# Fitting a nanobody to a LigA subunit domain

How can one binding surface satisfy both oily side chains and charged ones? This site presents both: aromatic and aliphatic groups that prefer to be buried, alongside arginines, lysines and glutamates that need water or a polar partner. The target is an extradiol ring-cleavage dioxygenase LigAB LigA subunit domain-containing protein from Chloroflexota, possibly just one domain of it. The binder is a nanobody, numbered sequentially along its chain, with binding loops called CDR1, CDR2 and CDR3.

Target sequence: MSVYAIHKLLWLSEEDSEFRARLQSDPEEAMKGFAFTAEEVQALRNGDVHTLHQWGVSNFLMRVMPMHGLFGMTNETYRERIGKESPRLQV

Starting nanobody: QVQLQESGGGLVQAGGSLRLSCAASGYTFSTMSNGWYRQAPGKEREFVAAIDSNGIIFYADSVKGRFTISRDNAKNTVYLQMNSLKPEDTAVYYCAAIPSLYDPDLYWGQGTQVTVSS

Predicted complex (target, then binder):
Amino acid sequence: MSVYAIHKLLWLSEEDSEFRARLQSDPEEAMKGFAFTAEEVQALRNGDVHTLHQWGVSNFLMRVMPMHGLFGMTNETYRERIGKESPRLQV
Amino acid sequence: QVQLQESGGGLVQAGGSLRLSCAASGYTFSTMSNGWYRQAPGKEREFVAAIDSNGIIFYADSVKGRFTISRDNAKNTVYLQMNSLKPEDTAVYYCAAIPSLYDPDLYWGQGTQVTVSS
């Protein structure tokens, strides 16, 4: 797992309009250009910003996801998912 | 509510330097992530640089090595030091901020004009 790869994907979506369009239209194909683990793909695919934050993904870059509708994110879903509590197994 | 005020723009010769400032108020500065965007006439606003609340820094490839973003927490101010300026750096530069982890919205300053003559 590499937070660097997640940062790179989000960074490219901000800087490179052609990459951003590919990520918006075909996120699964766009992610294949990166060496993500299955767990990283799952977090991105689900727009799981809480987990991304727990892994240390930059606060600035995470807002890129709802800003550009990446992975189906909106400001509303971002607010719902970022939460104050870590999602964990219930005891 | 976040308020951002840019300053430091102007006219400069190619190869010269400018430092932009962005004074932030209306929110806790230590939780902010800050950035600079620019927009040239007839073009989309583009990302330039950012520094998040944890100090992680990002630069657009077109400015990497020439521009430096920094923060002064005592002054609640974000800076963009622009060196080795080129005519293609000519744009309105906008300060941007995200108040905290929990707010996905960007807040914008009014913009400051940077003009680089050849």
């Amino acid at each position: 797992m590499s937070v660097y790869a997640i940062h790179k994907l989000l960074w490219l979506s901000e800087e490179d309009s052609e990459f951003r369009a590919r990520l918006q239209s075909d996120p699964e194909e766009a992610m294949k250009g990166f060496a993500f683990t299955a767990e990283e793909v799952q977090a991105l695919r689900n727009g799981d910003v809480h987990t991304l934050h727990q892994w240390g993904v930059s606060n600035f870059l995470m807002r890129v996801m709802p800003m550009h509708g990446l992975f189906g994110m909106t400001n509303e879903t971002y607010r719902e998912r970022i939460g104050k509590e870590s999602p964990r197994l219930q005891v | 509510q976040v308020q951002l005020q840019e300053s430091g723009g102007g006219l400069v010769q190619a190869g010269g330097s400018l430092r932009l400032s962005c004074a932030a108020s209306g929110y806790t500065f230590s939780t902010m992530s800050n950035g600079w965007y620019r927009q040239a006439p007839g073009k989309e606003r583009e990302f330039v640089a950012a520094i998040d609340s944890n100090g992680i820094i990002f630069y657009a490839d077109s400015v990497k090595g020439r521009f430096t973003i920094s923060r002064d927490n005592a002054k609640n101010t974000v800076y963009l030091q622009m060196n080795s300026l080129k005519p293609e750096d000519t744009a309105v530069y906008y300060c941007a901020a995200i108040p905290s982890l929990y707010d996905p919205d960007l807040y914008w300053g009014q913009g400051t004009q940077v003009t680089v003559s050849s």

All structures and binding effects here are computed, and only experiments could confirm them. Each mutant is made from the running best and compared with it.

## N54D

Q: What happens when the binder's Asn54, in CDR2, becomes aspartate?

A: The predicted effect is positive, and N54D is carried forward. Asparagine has no steady target contact, whereas aspartate forms a salt bridge with the target's Arg88. The two side chains are nearly the same shape, so the new charge is the likely benefit.

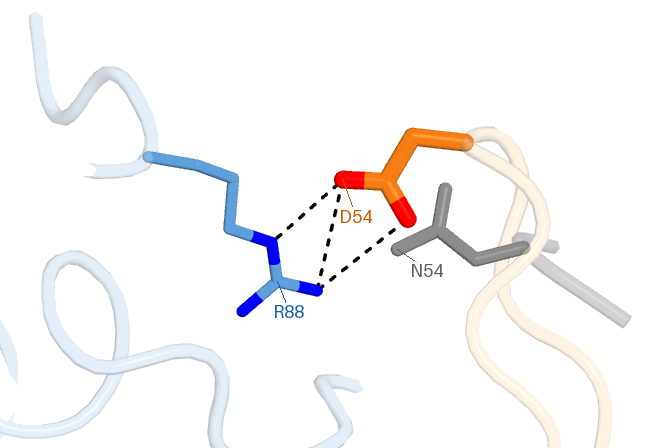
N54D beside the target's Arg88, with the old side chain in gray, the new one in orange and target residues in blue. In every panel, a dashed line is a polar contact in that particular model; the discussion ignores those that don't recur across predictions.

## A50L

Q: How does leucine fare in place of the binder's Ala50, in CDR2?

A: The mutant ranks about the same, so alanine stays. Alanine touches the target's Phe60, and leucine also reaches Ser58 and Leu61. However, the binder's Phe47 loses its hold on the target's Phe60 and Leu61, suggesting that leucine mostly takes over a neighbor's job.

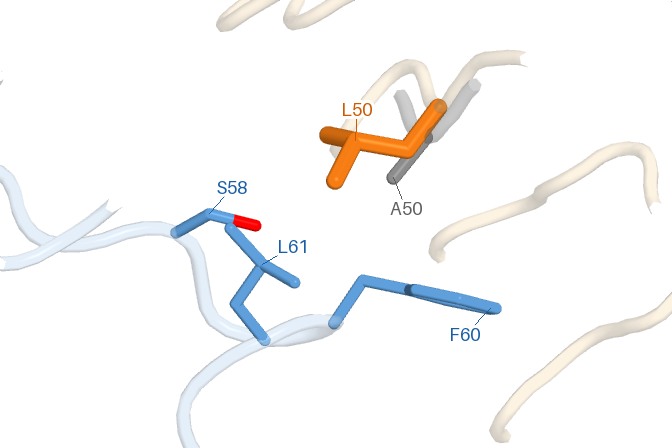
A50L with the target's Ser58, Phe60 and Leu61.

## S33D and I56V

Q: What if the binder's Ser33 in CDR1 becomes aspartate while Ile56 in CDR2 becomes valine?

A: The modelled interaction gets stronger, and both replacements join the running best. Like serine, Asp33 rests against the target's Phe60, but it adds a hydrogen bond to Asn59. The shorter Val56 keeps isoleucine's contacts with the target's Ser58 and Arg88 while giving up Gly56. Because the changes arrive together, neither can be credited alone.

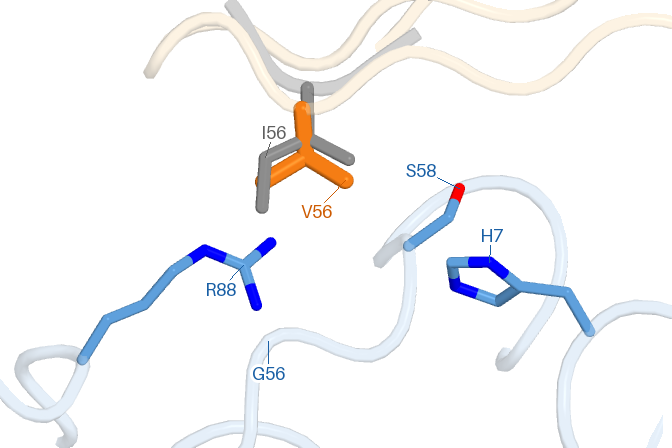
I56V with the target's His7, Gly56, Ser58 and Arg88.

## D54E

Q: What comes of lengthening the binder's Asp54 to glutamate?

A: This mutant ranks far worse and is dropped. Glutamate keeps the salt bridge to the target's Arg88 and also lies along that side chain. Elsewhere, the binder's Tyr37 loses its hydrogen bond to the target's Arg63 and its packing against Glu14. The extra length may strain the fit, although the local contacts do not explain so large a penalty.

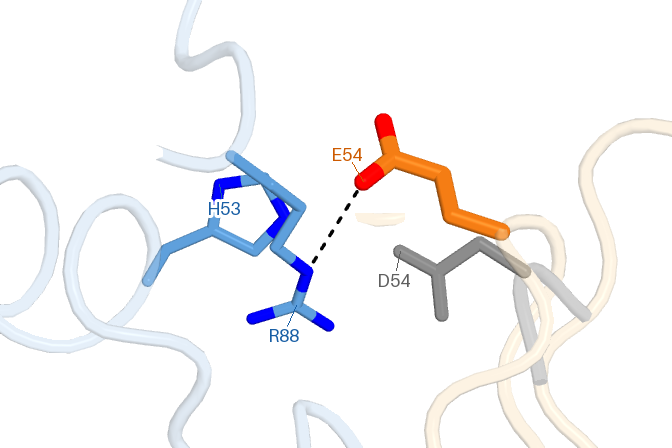
D54E with the target's His53 and Arg88.

## V56Y

Q: How does tyrosine do in place of the binder's Val56?

A: The replacement is computed to be unfavorable, so valine remains. Tyrosine retains valine's contacts with the target's Ser58 and Arg88, reaches His7 and Gly56, and hydrogen-bonds to the Gly56 backbone. These gains leave the result unexplained, and they show that touching more of the target need not improve a design.

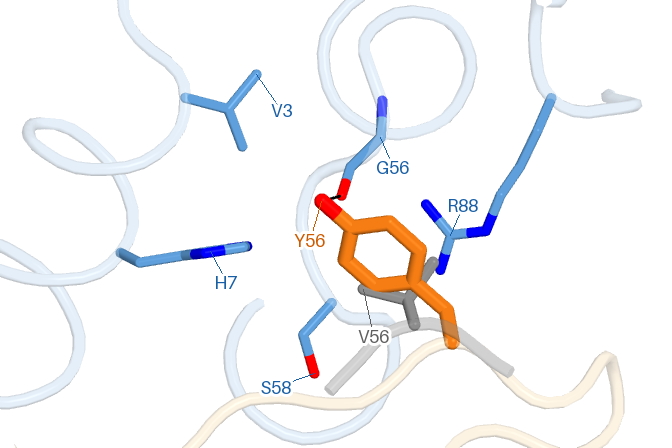
V56Y with the target's Val3, His7, Gly56, Ser58 and Arg88.

## L106W

Q: What follows when the binder's Leu106, in CDR3, becomes tryptophan?

A: The modelled interaction gets much weaker, and leucine is kept. Leucine nestles against the target's Phe60, Arg63 and Met67, while tryptophan holds only Phe60 and Met67. The nanobody shifts, and its Asp33 loses the target's Asn59 and pairs with Arg63. The rigid double ring is probably too large for this space.

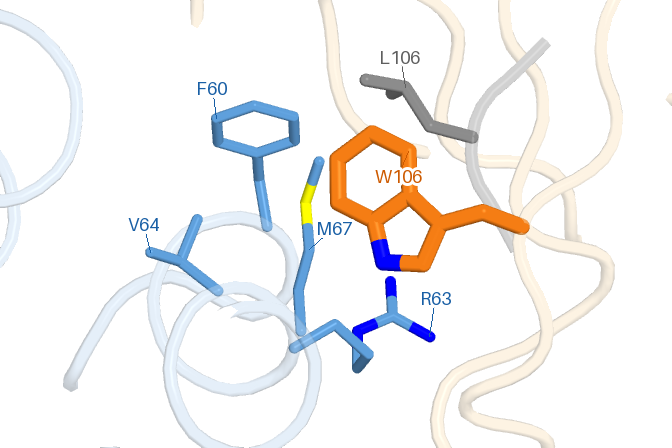
L106W with the target's Phe60, Arg63, Val64 and Met67.

## I98W

Q: And what does tryptophan do at the binder's Ile98, also in CDR3?

A: It is predicted to diminish binding and is not retained. Isoleucine only grazes the target's Asn59, Phe60 and Arg63, whereas tryptophan presses against Phe60, Arg63 and Met67. The binder moves, however, and its Asp33 leaves the target's Asn59 and Phe60. Closer packing here seems to cost the fit elsewhere.

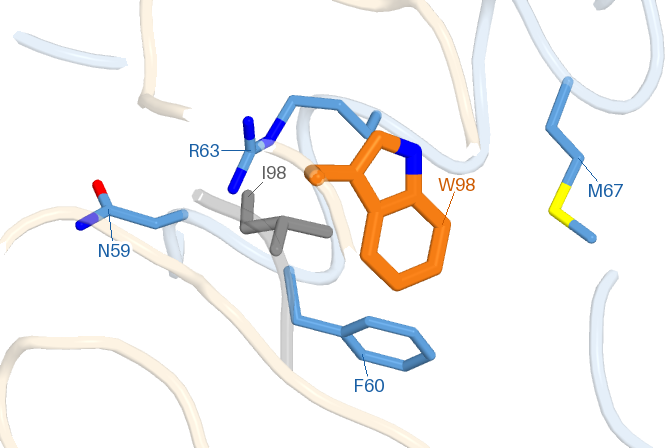
I98W with the target's Asn59, Phe60, Arg63 and Met67.

## G35V

Q: What is the effect of valine at the binder's Gly35, in CDR1?

A: The predicted effect is negative, so glycine stays. Glycine makes only faint contact with the target's Phe60, and valine meets the ring directly. The pose changes, and the binder's Tyr37 loses its packing against the target's Glu14 and Phe60. Glycine's lack of a side chain may be what leaves room for that ring.

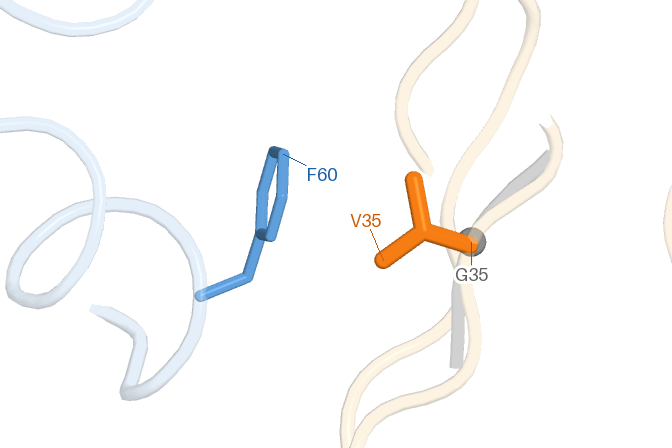
G35V near the target's Phe60, with the old binder laid onto the new pose.

## L101Y

Q: How does the design respond when its CDR3 residue Leu101 becomes tyrosine?

A: The mutant ranks worse and is set aside. Tyrosine preserves leucine's contacts with the target's His53, Asn59, Tyr78 and Ile82, reaches Lys84 and Pro87, and hydrogen-bonds to the backbone of Gly83 and Lys84. Meanwhile, the binder's Tyr102 loses its contact with the target's Ile82 and its hydrogen bond to the Lys84 backbone. The adjacent tyrosines may compete for the same stretch.

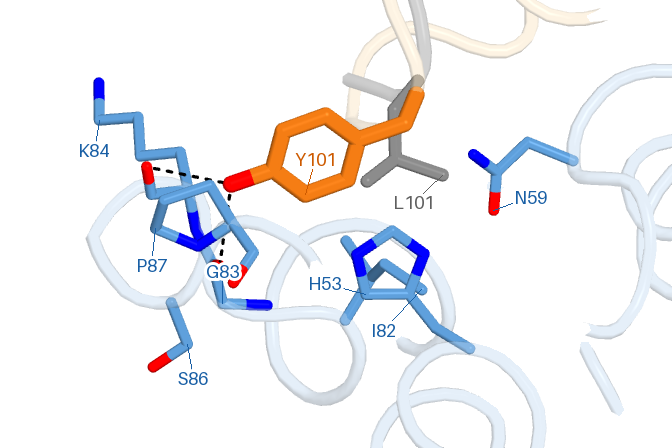
L101Y with the target's His53, Asn59, Ile82, Gly83, Lys84, Ser86 and Pro87.

## Y102L

Q: What if the next binder residue, Tyr102, becomes leucine?

A: The modelled interaction weakens, so tyrosine is retained. Tyrosine lies against the target's Ile82 and Lys84 and hydrogen-bonds to the backbone of Lys84 and Ser86. Leucine keeps only the main-chain hydrogen bond to the target's Arg79. Losing both ring and hydroxyl plausibly accounts for the decline.

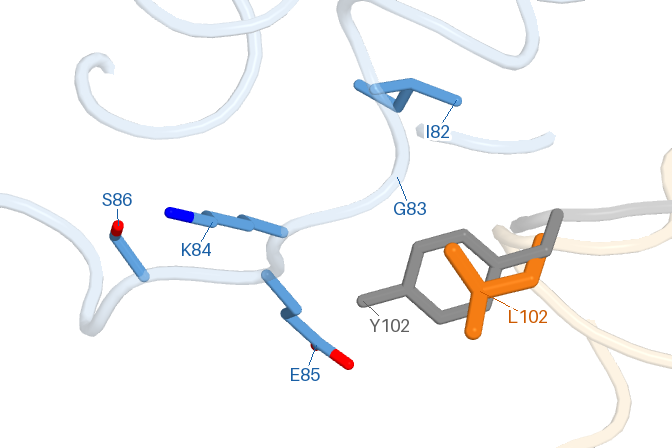
Y102L with the target's residues Ile82 through Ser86.

## V56T

Q: How does threonine compare with the binder's Val56?

A: It is computed to be unfavorable, and valine stays. Valine sits against the target's Ser58 and Arg88, but threonine merely brushes Gly56 and Arg88. It exchanges a methyl for a hydroxyl without gaining a hydrogen bond to the target. Taken with the tyrosine result, this suggests that the spot suits a compact, nonpolar side chain.

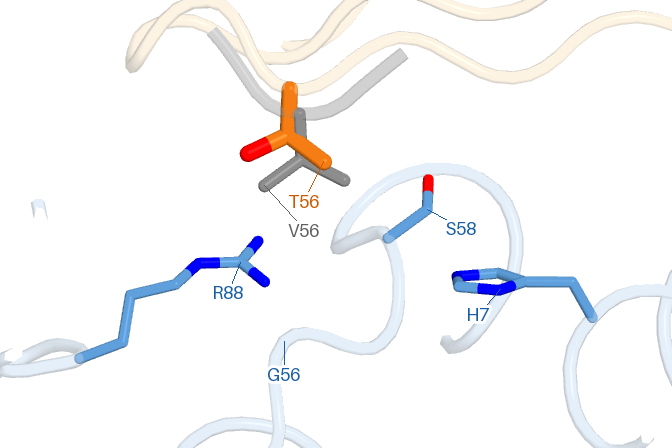
V56T with the target's His7, Gly56, Ser58 and Arg88.

## F58A

Q: What happens when the binder's Phe58, in CDR2, becomes alanine?

A: The replacement is predicted to boost binding greatly and enters the running best. Phenylalanine contacts the target's Tyr4, His7, Trp11 and Leu61, while alanine touches only His7. In the binder's framework, Glu46 now meets the target's Glu15, and Asp61 settles against Tyr4. The ring may have crowded this helix, though the contacts alone do not explain the size of the gain.

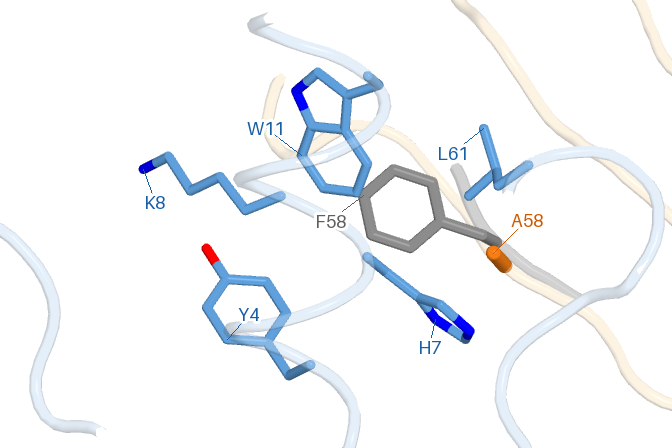
F58A with the target's Tyr4, His7, Lys8, Trp11 and Leu61.

## M32A

Q: What about alanine at the binder's Met32, in CDR1?

A: The mutant ranks better, and M32A is carried forward. Neither side chain contacts the target steadily, so the effect is presumably indirect. The target's Lys84 gains a salt bridge with the binder's Asp33, a hydrogen bond with the Ser100 backbone and packing with Leu101, which lets go of the target's Asn59 and Tyr78. Removing methionine may let the loops settle differently.

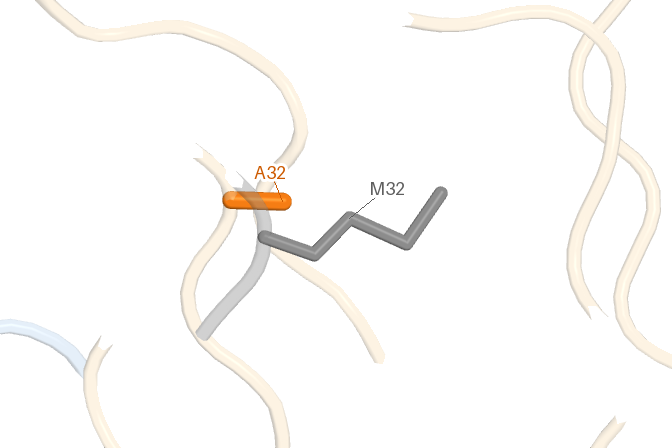
M32A, with no target residue close enough to be drawn.

## G35F and L106F

Q: What results from phenylalanine at both Gly35 and Leu106 of the binder?

A: The predicted effect is strongly negative, and both replacements are discarded. Beforehand, glycine skims the target's Phe60, and leucine touches Phe60 and Arg63. The mutant cannot be placed reliably on the target, so its contacts are unknown. Crowding would fit the earlier results at these positions, but the blame cannot be divided.

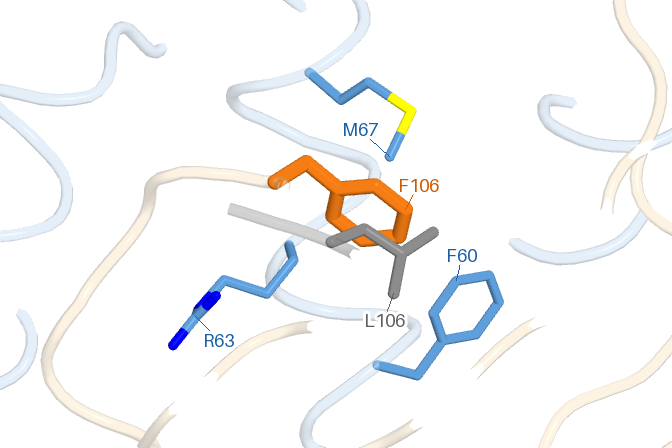
L106F with the target's Phe60, Arg63 and Met67.

## P104L

Q: How does leucine fare at the binder's Pro104, in CDR3?

A: The predicted effect is essentially neutral, so proline remains. Proline touches the target's Arg63, Pro66, Asn75 and Tyr78, and leucine keeps only the last two. The binder's Leu101 picks up contacts with the target's Tyr78 and Arg79, which may offset the loss.

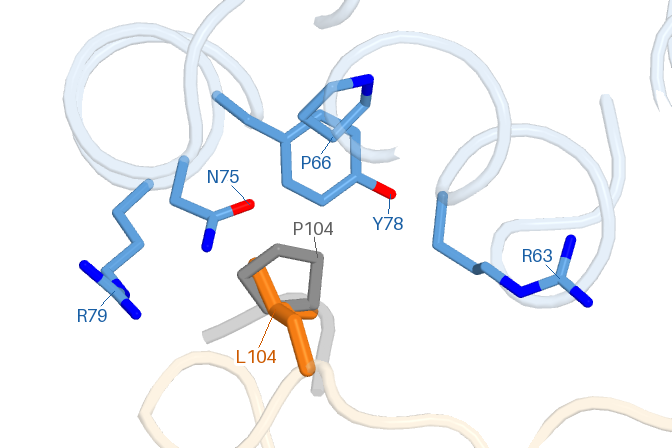
P104L with the target's Arg63, Pro66, Asn75, Tyr78 and Arg79.

## D54R

Q: What happens when the binder's Asp54 becomes arginine?

A: The modelled interaction gets weaker, and aspartate is kept. The salt bridge to the target's Arg88 disappears, and arginine instead hydrogen-bonds to His53 and the backbone of His53 and Val57. The binder's Asp33 also loses its salt bridge to the target's Lys84. Since glutamate fares poorly too, this position appears to need both a negative charge and a short reach.

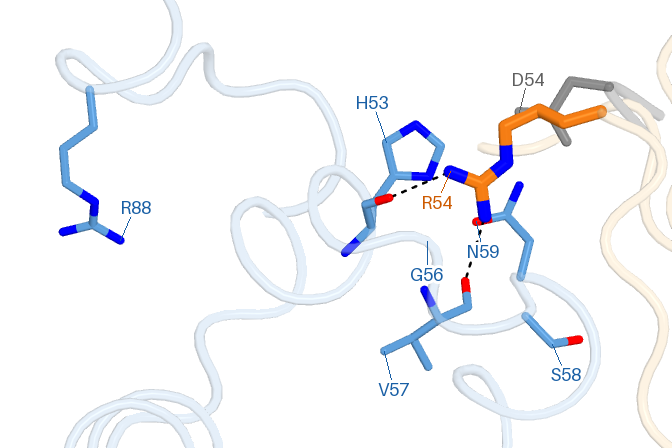
D54R with the target's His53, Gly56, Val57, Ser58, Asn59 and Arg88.

## A96W

Q: What does tryptophan do in place of the binder's Ala96, at the start of CDR3?

A: The mutant ranks far worse, so alanine stays. Both residues touch the target's Phe60, but with tryptophan the nanobody is repositioned. Its Asp33 loses the target's Phe60 and Lys84, and its Tyr37 loses the hydrogen bond to Arg63. Added bulk beside the target's Phe60 is the likely cause.

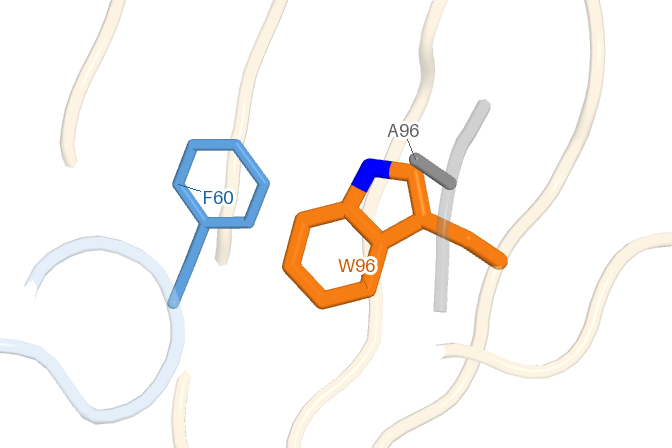
A96W with the target's Phe60.

## The resulting design

The overall best carries M32A, S33D, N54D, I56V and F58A. It ranks far better than the starting nanobody, and its interface is predicted with confidence.

Final nanobody: QVQLQESGGGLVQAGGSLRLSCAASGYTFSTADNGWYRQAPGKEREFVAAIDSDGVIAYADSVKGRFTISRDNAKNTVYLQMNSLKPEDTAVYYCAAIPSLYDPDLYWGQGTQVTVSS

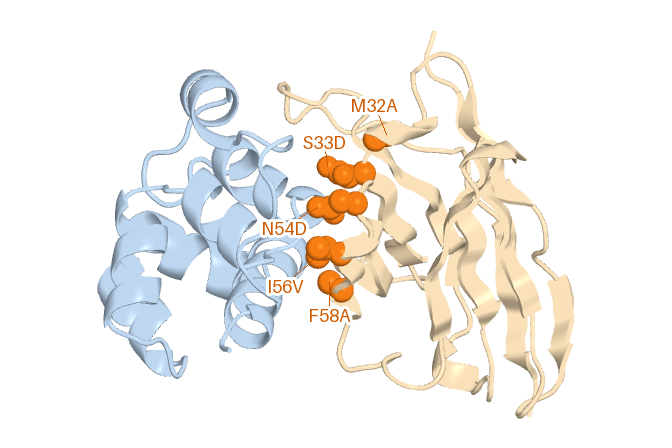
The final complex, with the target in pale blue, the binder in pale orange and side chains that differ from the start as orange spheres.

## What this target wants from a binder

The predictions favor a close but uncrowded pocket around the target's Phe60, lined by the binder's Asp33, Tyr37, Phe47, Ala50, Ala96, Ile98 and Leu106, with glycine left at position 35. Leucine is tolerated at binder position 50, but larger side chains at 35, 96, 98 and 106 shift the pose and rank worse.

Around that pocket, the models favor aspartates facing the target's positive charges. The binder's Asp52 and Asp54 pair with Arg88, Asp33 with Lys84, Asp61 with Lys8, and Asp103 with Arg79. Of these, only Asp54 is tested by itself, and both glutamate and arginine are worth avoiding there. The binder's Tyr37 adds hydrogen bonds to the target's Glu14 and Arg63.

Elsewhere in the binder, the predictions prefer compact, nonpolar valine at 56, alanine at 32 and 58, and leucine over tyrosine at 101. Tyrosine outranks leucine at 102, although it has no steady target contact in the final model. Above all, they favor avoiding bulk added just to touch more of the target, especially near its Phe60.